# Substitutions in a nanobody against ribosomal protein uL29

The surface we are looking at is an almost entirely helical face of uL29, a large ribosomal subunit protein from the Terrabacteria group. The binder modelled over it is a nanobody.

Here is the target: MPDSARSTRDFLEQLRNSTDSELEDRIAHIQESLYNLRFRLASGQIEDPKRVRKYRKAIARIKTIQRERAMQGR

And here is the starting nanobody: QLQLVESGGGLVQAGGSMRLSCAASGTIEDYAMGWHRQAPGKQRELVARISSPRTIDDDSVKGRFTISRDNTKNTVYLQMNSLKVEDTAVYYCAARPRNSDDPYDLKFRYWGQGTQVTVSS

Modelled complex:
Amino acid sequence: MPDSARSTRDFLEQLRNSTDSELEDRIAHIQESLYNLRFRLASGQIEDPKRVRKYRKAIARIKTIQRERAMQGR
Amino acid sequence: QLQLVESGGGLVQAGGSMRLSCAASGTIEDYAMGWHRQAPGKQRELVARISSPRTIDDDSVKGRFTISRDNTKNTVYLQMNSLKVEDTAVYYCAARPRNSDDPYDLKFRYWGQGTQVTVSS
């Protein structure tokens, strides 16, 4: 099992060093991946619930960074 | 392994237009395709991305550049209008799988050799 605290911290650092366009790109990519995971579940394929949750949390973290930037001077 | 070859670059007057092409060696439907650029002394930056049906472009080129794709020709295009001297850069075509099993792995995996775009005043 990976160290979620260390892994989450590394992800947040990458996000904070990303441009606004890179953050939009990451959200769009994760949303497409989540849509396809949901489609696989609906078609009877095996779905990993922890993976769906990981994707949702990743989106939420990116959106938090975007909100922080908007508040801090934009 | 997907191979990408850019073409269409060259010298253009400020205010002019140019279309870049990116020919892929295989089917591109399952890839997100992007155009990046690198100006002298600067970091490579994402300019535009297309992943069906969604496109994203950078604010510095908003409204001036349009990315599109032709899946039957396995080709991606970047239409650049109202070009400015600061658009001078090497432009790279890049691809990554449209879907990822790891939301922390968003790198573009395949890259072309680049094509030079020079905008003169």

Every structure and every change in binding here is computed, with nothing measured at the bench. Numbering runs sequentially along each chain, without an antibody scheme. Each round modifies the current lead, the best design so far, and is compared with it. Our initial lead is the starting nanobody, which the model cannot place reliably on the target.

Round 1. With P103→N and Y104→F, predicted affinity diminishes. These CDR3 substitutions remove a rigid proline and a tyrosine hydroxyl. Neither design has a trustworthy pose, so contacts cannot explain the drop, and we keep the start.

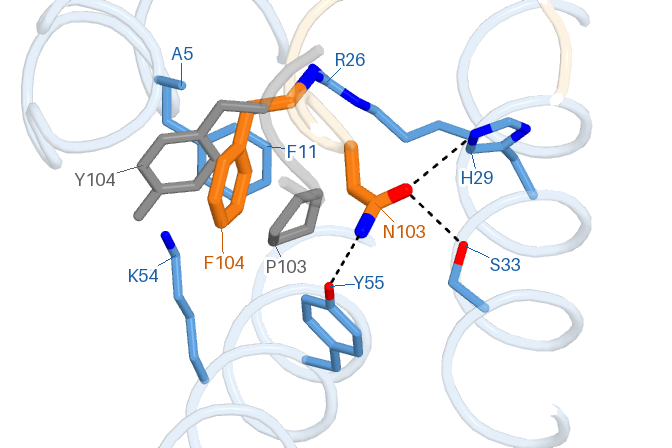
P103→N and Y104→F, with old side chains gray, new ones orange, and target residues including F11, R26 and K54 blue. These views use one predicted model apiece and draw its polar contacts as dashes; the description keeps to bonds found in a majority of the models.

Round 2. As for R98→P and F108→I, the nanobody is predicted to bind much as before. CDR3 gives up a positive charge and an aromatic ring, but its placement remains uncertain. Neither substitution is kept.

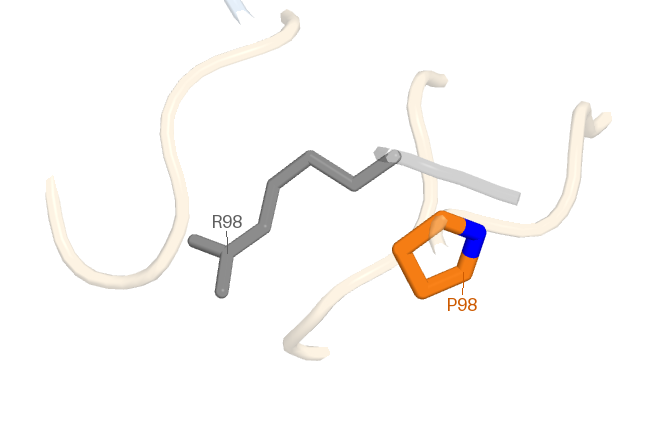
R98→P, with the old binder laid onto the new pose and no target residue near enough to draw.

Round 3. For S51→K and D102→F, the model expects binding to fall. CDR2 gains a lysine, and CDR3 trades an acid for a hydrophobic ring. We still have no dependable interface to interpret.

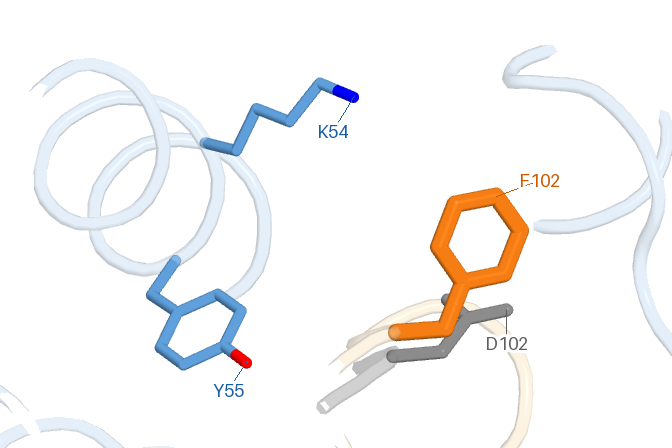
D102→F beside target K54 and Y55.

Round 4. With P53→R and F108→I, predicted affinity improves greatly, and both carry forward. A credible pose appears, with R53 in CDR2 resting against target E32, while I108 in CDR3 makes no lasting contact. Arginine plausibly suits that acidic neighbour. F108→I brought no gain with a different partner in round 2, which points toward R53 without isolating it.

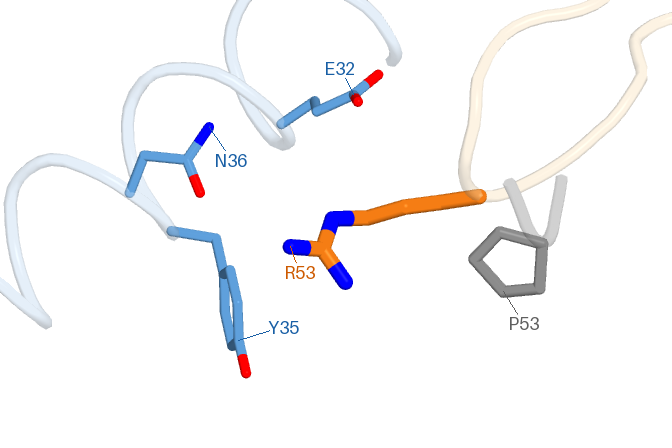
P53→R with target E32, Y35 and N36.

Round 5. As for R96→G and S100→R, modelled binding is far looser. In the current lead's CDR3, R96 forms a salt bridge with target D25, both residues lie against target H29, and S100 has backbone hydrogen bonds with target S33 and Y55. The variant cannot be placed reliably. Losing the charge pair could be responsible, as could crowding at the serine's site.

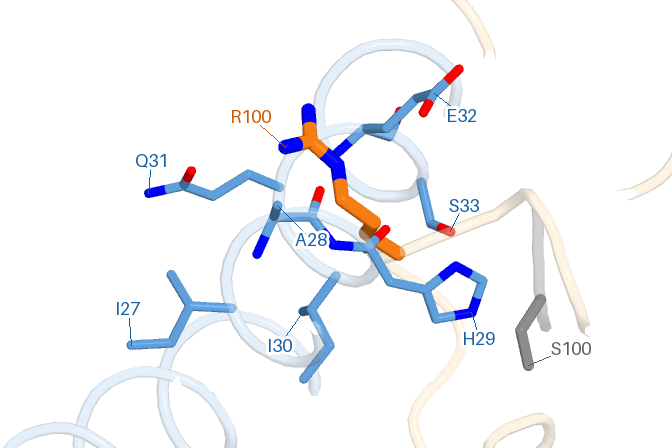
S100→R laid onto the earlier pose, near target H29, E32 and S33.

Round 6. For D101→F and L106→D, the model expects binding to rise, and both CDR3 substitutions enter the current lead. Position 106 exchanges leucine's packing against target F11, Q14 and L15 for a salt bridge with its existing neighbour, target R26. Position 101 loses its salt bridge to target R51 but has backbone hydrogen bonds with R51 and Y55. Binder Y104 also gains a hydrogen bond to target T8. The new charge pair may outweigh the lost packing.

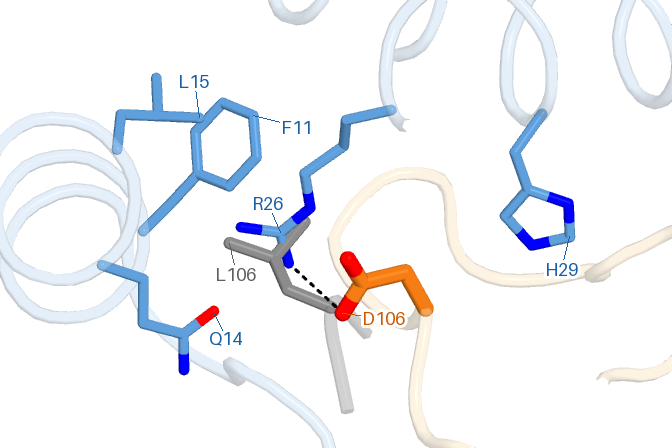
L106→D among target F11, Q14, L15, R26 and H29.

Round 7. With D58→N and D102→E, predicted affinity diminishes sharply. Beforehand, D58 in CDR2 hydrogen-bonds to target S21, and D102 in CDR3 pairs with target K54. Afterwards, the pose is uncertain. Both changes look conservative, yet the charge at 58, the side-chain length at 102, or both seem to matter.

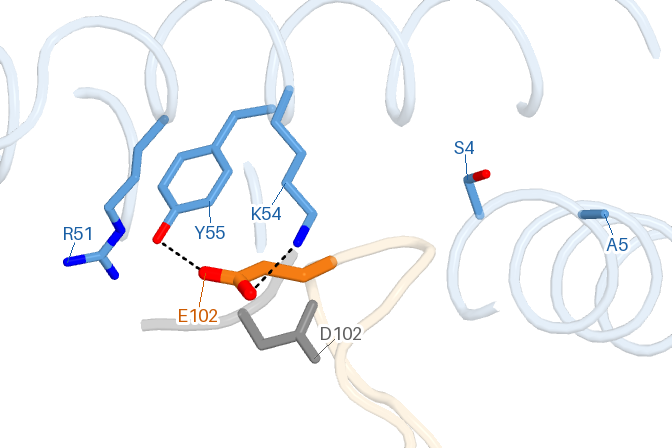
D102→E near target R51, K54 and Y55.

Round 8. As for R98→S and F101→D, the nanobody is predicted to bind much more loosely. R98 has a salt bridge to target E32 and a backbone hydrogen bond with H29, whereas serine only grazes that helix. D101 pairs with target R40 and R51, but the pose shifts, and CDR2 loses contacts with target S21, D25 and A28. New salt bridges evidently need not improve the whole interface.

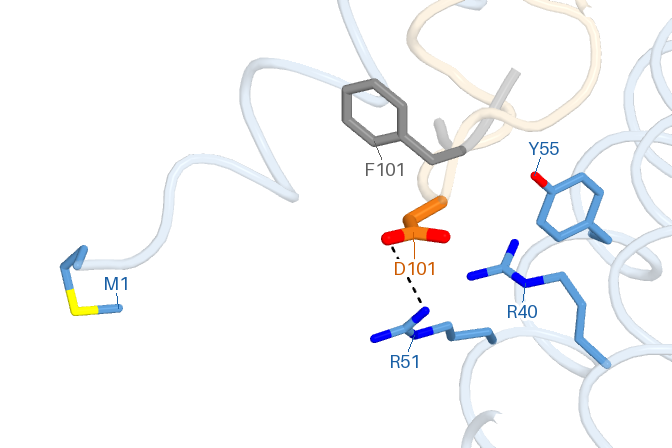
F101→D with target R40, R51 and Y55.

Round 9. For R49→A and I56→L, the model expects binding to fall steeply. In the current lead's CDR2, R49 forms a salt bridge with target D25, and I56 lies against target E24 and D25. The variant has no reliable placement. Alanine cannot pair with an acid, and leucine branches differently, so either could disturb this patch.

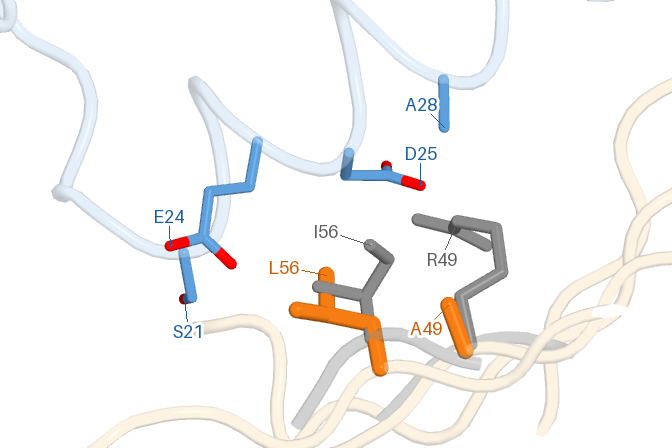
R49→A and I56→L laid onto the earlier pose, by target S21, E24, D25 and A28.

Round 10. With R96→Y and S100→N, predicted affinity is greatly diminished. Tyrosine still touches target H29, but offers target D25 a hydrogen bond in place of a salt bridge. N100 bonds to target R51 instead of S33 and Y55, and the nanobody shifts, making new framework contacts with target T19 and S21. Alongside round 5, this suggests that R96's charge helps set the pose.

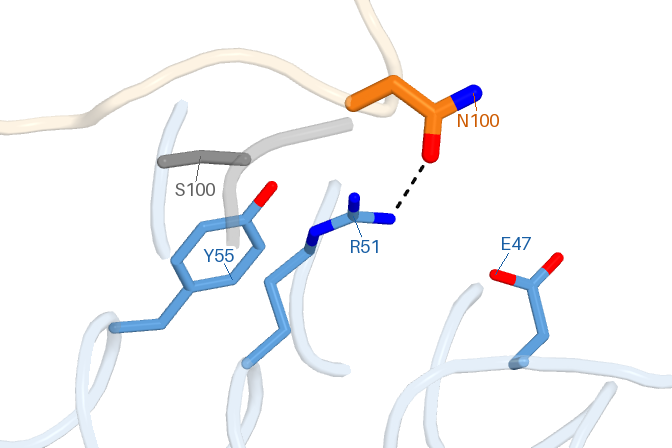
S100→N, with the old binder laid onto the new pose, near target E47, R51 and Y55.

Round 11. As for S100→K and Y104→H, modelled binding is far looser, and the pose becomes doubtful. In the current lead, Y104 nestles among target S7, T8, F11, K54 and A58, hydrogen-bonding to T8 and R61. Histidine may fill that space poorly, while a long lysine may upset the backbone bonds between position 100 and target S33 and Y55.

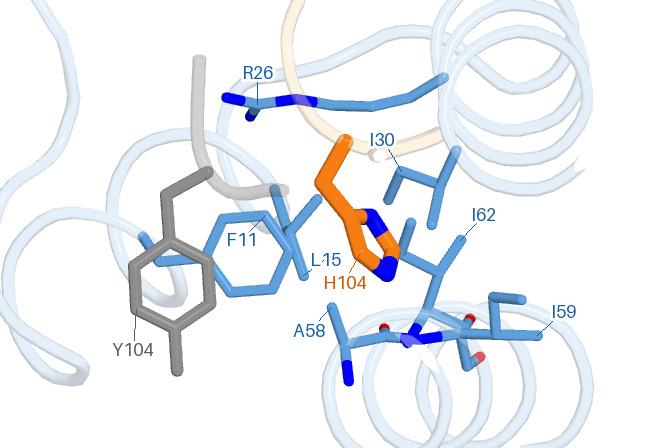
Y104→H laid onto the earlier pose, among target F11, L15, R26 and A58.

Round 12. For R54→S and D106→I, the model expects a large fall in binding. In CDR2, serine scarcely reaches target A28, where arginine rests. I106 sits against target R26 and H29 but cannot form the salt bridge, and binder Y104 loses touch with target T8. This fits a preference for an acid at 106, though the shorter residue at 54 may contribute.

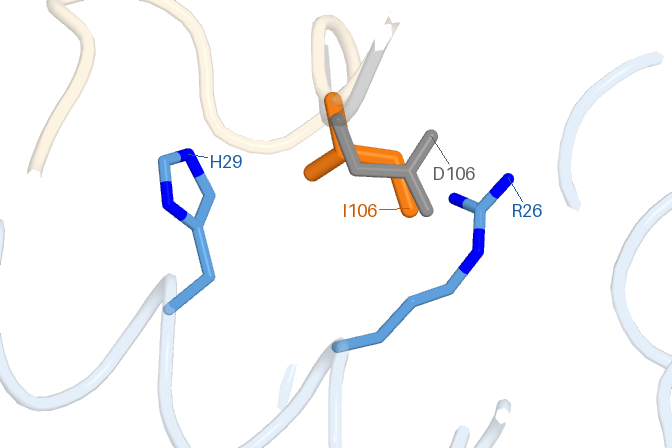
D106→I beside target R26 and H29.

Round 13. With R98→P and D106→L, predicted affinity drops far below the current lead's, and no dependable pose remains. The substitutions remove the charges that pair with target E32 and R26, and proline also constrains the backbone. Leucine at 106 allowed a clear pose in round 4, so it is unlikely to be the whole explanation.

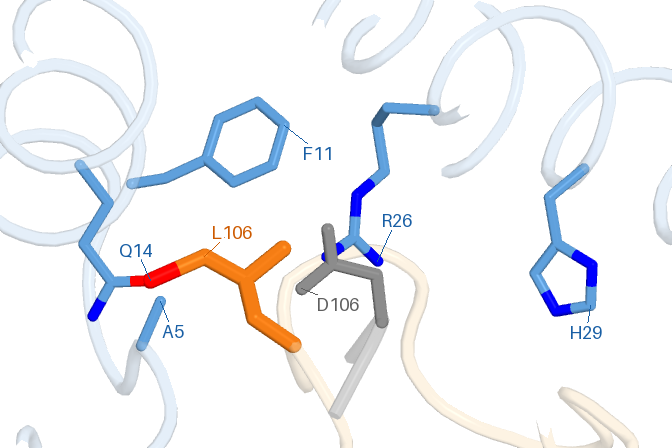
D106→L with target F11, Q14, R26 and H29.

Round 14. As for I56→Y and P97→S, the nanobody is expected to bind much more loosely, with its placement unresolved. Tyrosine may be too bulky where I56 meets target E24 and D25. P97 only brushes target H29, but it could matter by holding CDR3 in shape.

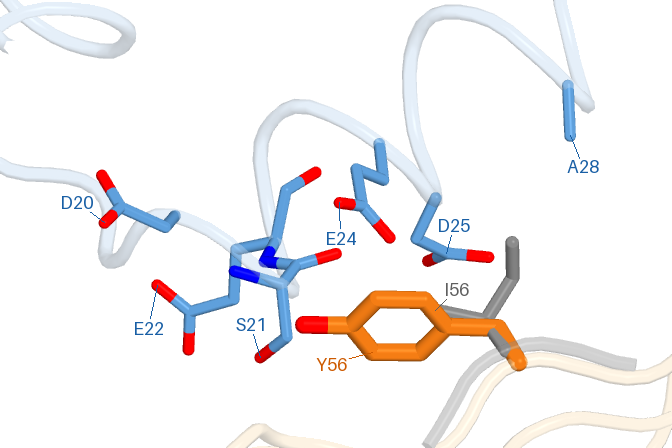
I56→Y laid onto the earlier pose, near target S21, E24, D25 and A28.

Round 15. For D57→N and F101→D, the model expects binding to rise, and this becomes the current lead. D101 forms salt bridges with target R40 and R51, keeping the backbone bond with Y55. Binder R98 packs against target E32 but loses its backbone bond with H29. Position 57 in CDR2 hardly touches target S21 before or after, although removing its charge near an acidic stretch may help. We cannot divide the credit, but round 8's loss now looks more attributable to R98→S.

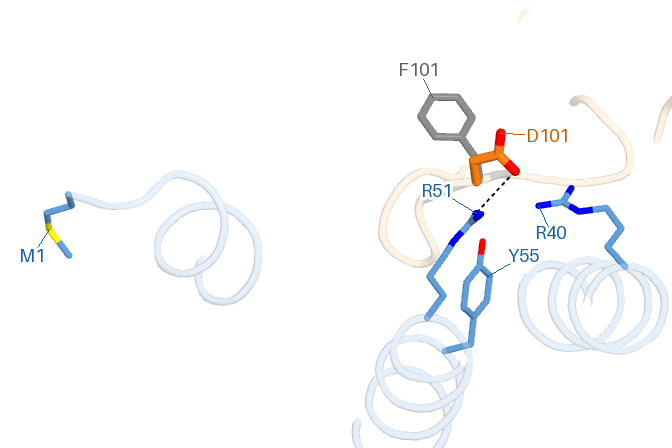
F101→D beside target R40, R51 and Y55.

Round 16. With R98→P and K107→N, predicted affinity diminishes. Proline loses the salt bridge to target E32 and merely skims N36. Binder R53 also loses its bridge to E32, and binder N99 its packing against target S33 and N36. Position 107 in CDR3 goes from no steady contact to grazing target H29, so the disruption around 98 seems the likelier cause.

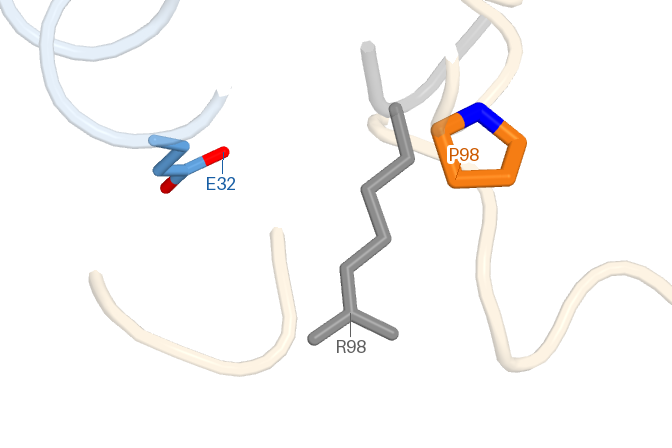
R98→P with target E32.

Round 17. As for S52→Y and S100→N, the variant is predicted to bind about like the current lead, which stays. Y52 in CDR2 leans on target E32, which serine hardly reaches. N100 keeps the backbone bonds with target S33 and Y55, adds side-chain bonds to both, and touches H29. Losses elsewhere, including binder R53's packing against E32, may offset these gains. Asparagine can evidently fit at 100, which casts more suspicion on R96→Y in round 10.

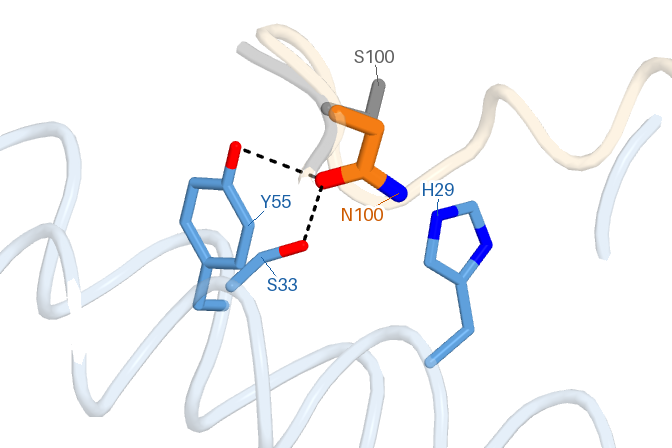
S100→N among target H29, S33 and Y55.

Round 18. For S100→N and Y104→G, the model expects binding to fall sharply. Glycine gives up the ring's packing against target S7, T8, F11, K54 and A58, leaving only glancing contacts. N100 retains just the backbone bond with target Y55. Since asparagine was tolerated in round 17, the missing tyrosine is the probable cause.

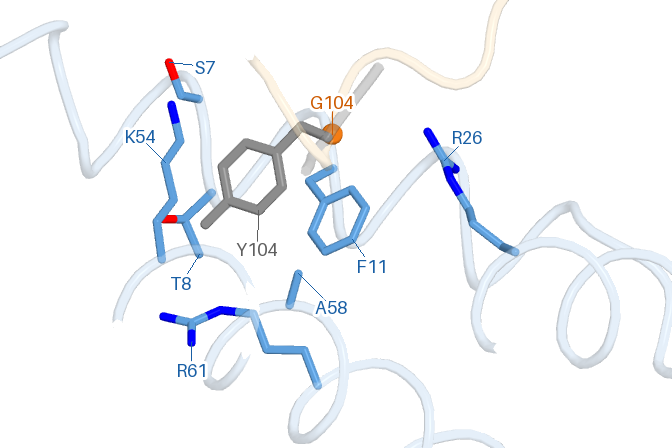
Y104→G among target S7, T8, F11, K54 and A58.

Round 19. With N99→H and D101→F, predicted affinity is roughly retained, and the current lead stands. In CDR3, histidine preserves the packing against target S33 and N36 and extends it to E32. F101 gives up the salt bridges to target R40 and R51, but lies against R51 and has backbone bonds with R51 and Y55. Position 101 seems able to use either chemistry.

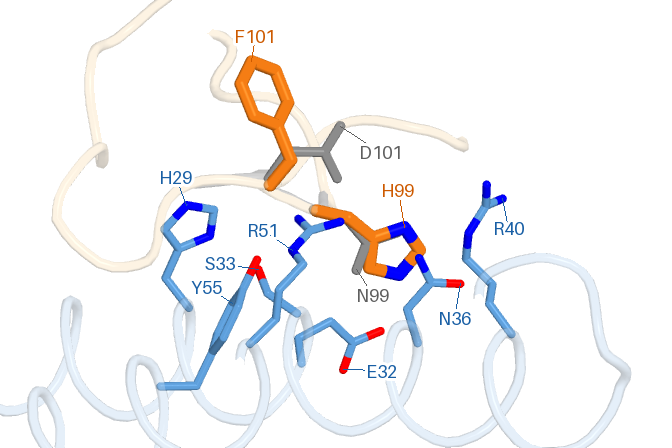
N99→H and D101→F with target E32, S33, N36, R40, R51 and Y55.

The best design overall comes from round 15: QLQLVESGGGLVQAGGSMRLSCAASGTIEDYAMGWHRQAPGKQRELVARISSRRTINDDSVKGRFTISRDNTKNTVYLQMNSLKVEDTAVYYCAARPRNSDDPYDDKIRYWGQGTQVTVSS

It differs from the start by P53→R, D57→N, L106→D and F108→I, with position 101 back at aspartate. Its modelled interface is confident, and its predicted binding is far better than the start's.

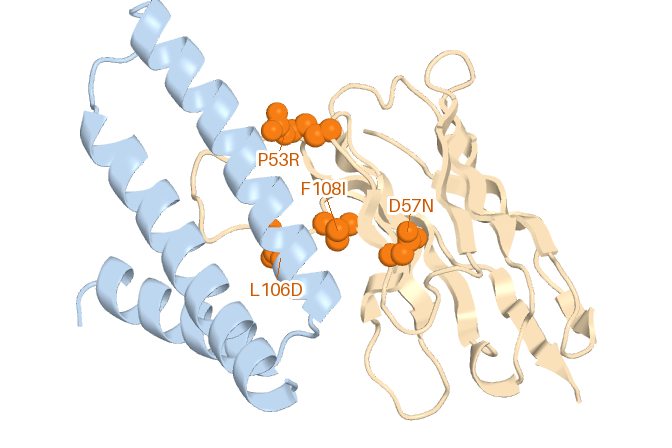
The whole final complex, with the target pale blue, the binder pale orange, and side chains that differ from the start as orange spheres.

So what does this target want? Because substitutions come in pairs, each position's role is an inference, but the predictions favor charges matched patch by patch. Binder arginines at 49 and 96 meet target D25, and those at 53 and 98 meet target E32. Binder aspartates at 102 and 106 answer target K54 and R26. The predictions also favor tyrosine at 104, filling the space by target T8, F11 and A58, with isoleucine at 56 and aspartate at 58 against the helix around target S21.

There is some latitude in the binder: aspartate or phenylalanine at 101, serine or asparagine at 100, and larger rings at 52 and 99. The predictions argue against shrinking Y104, reshaping I56, placing long basic side chains at 100, or giving up the charges that face target D25, R26 and E32.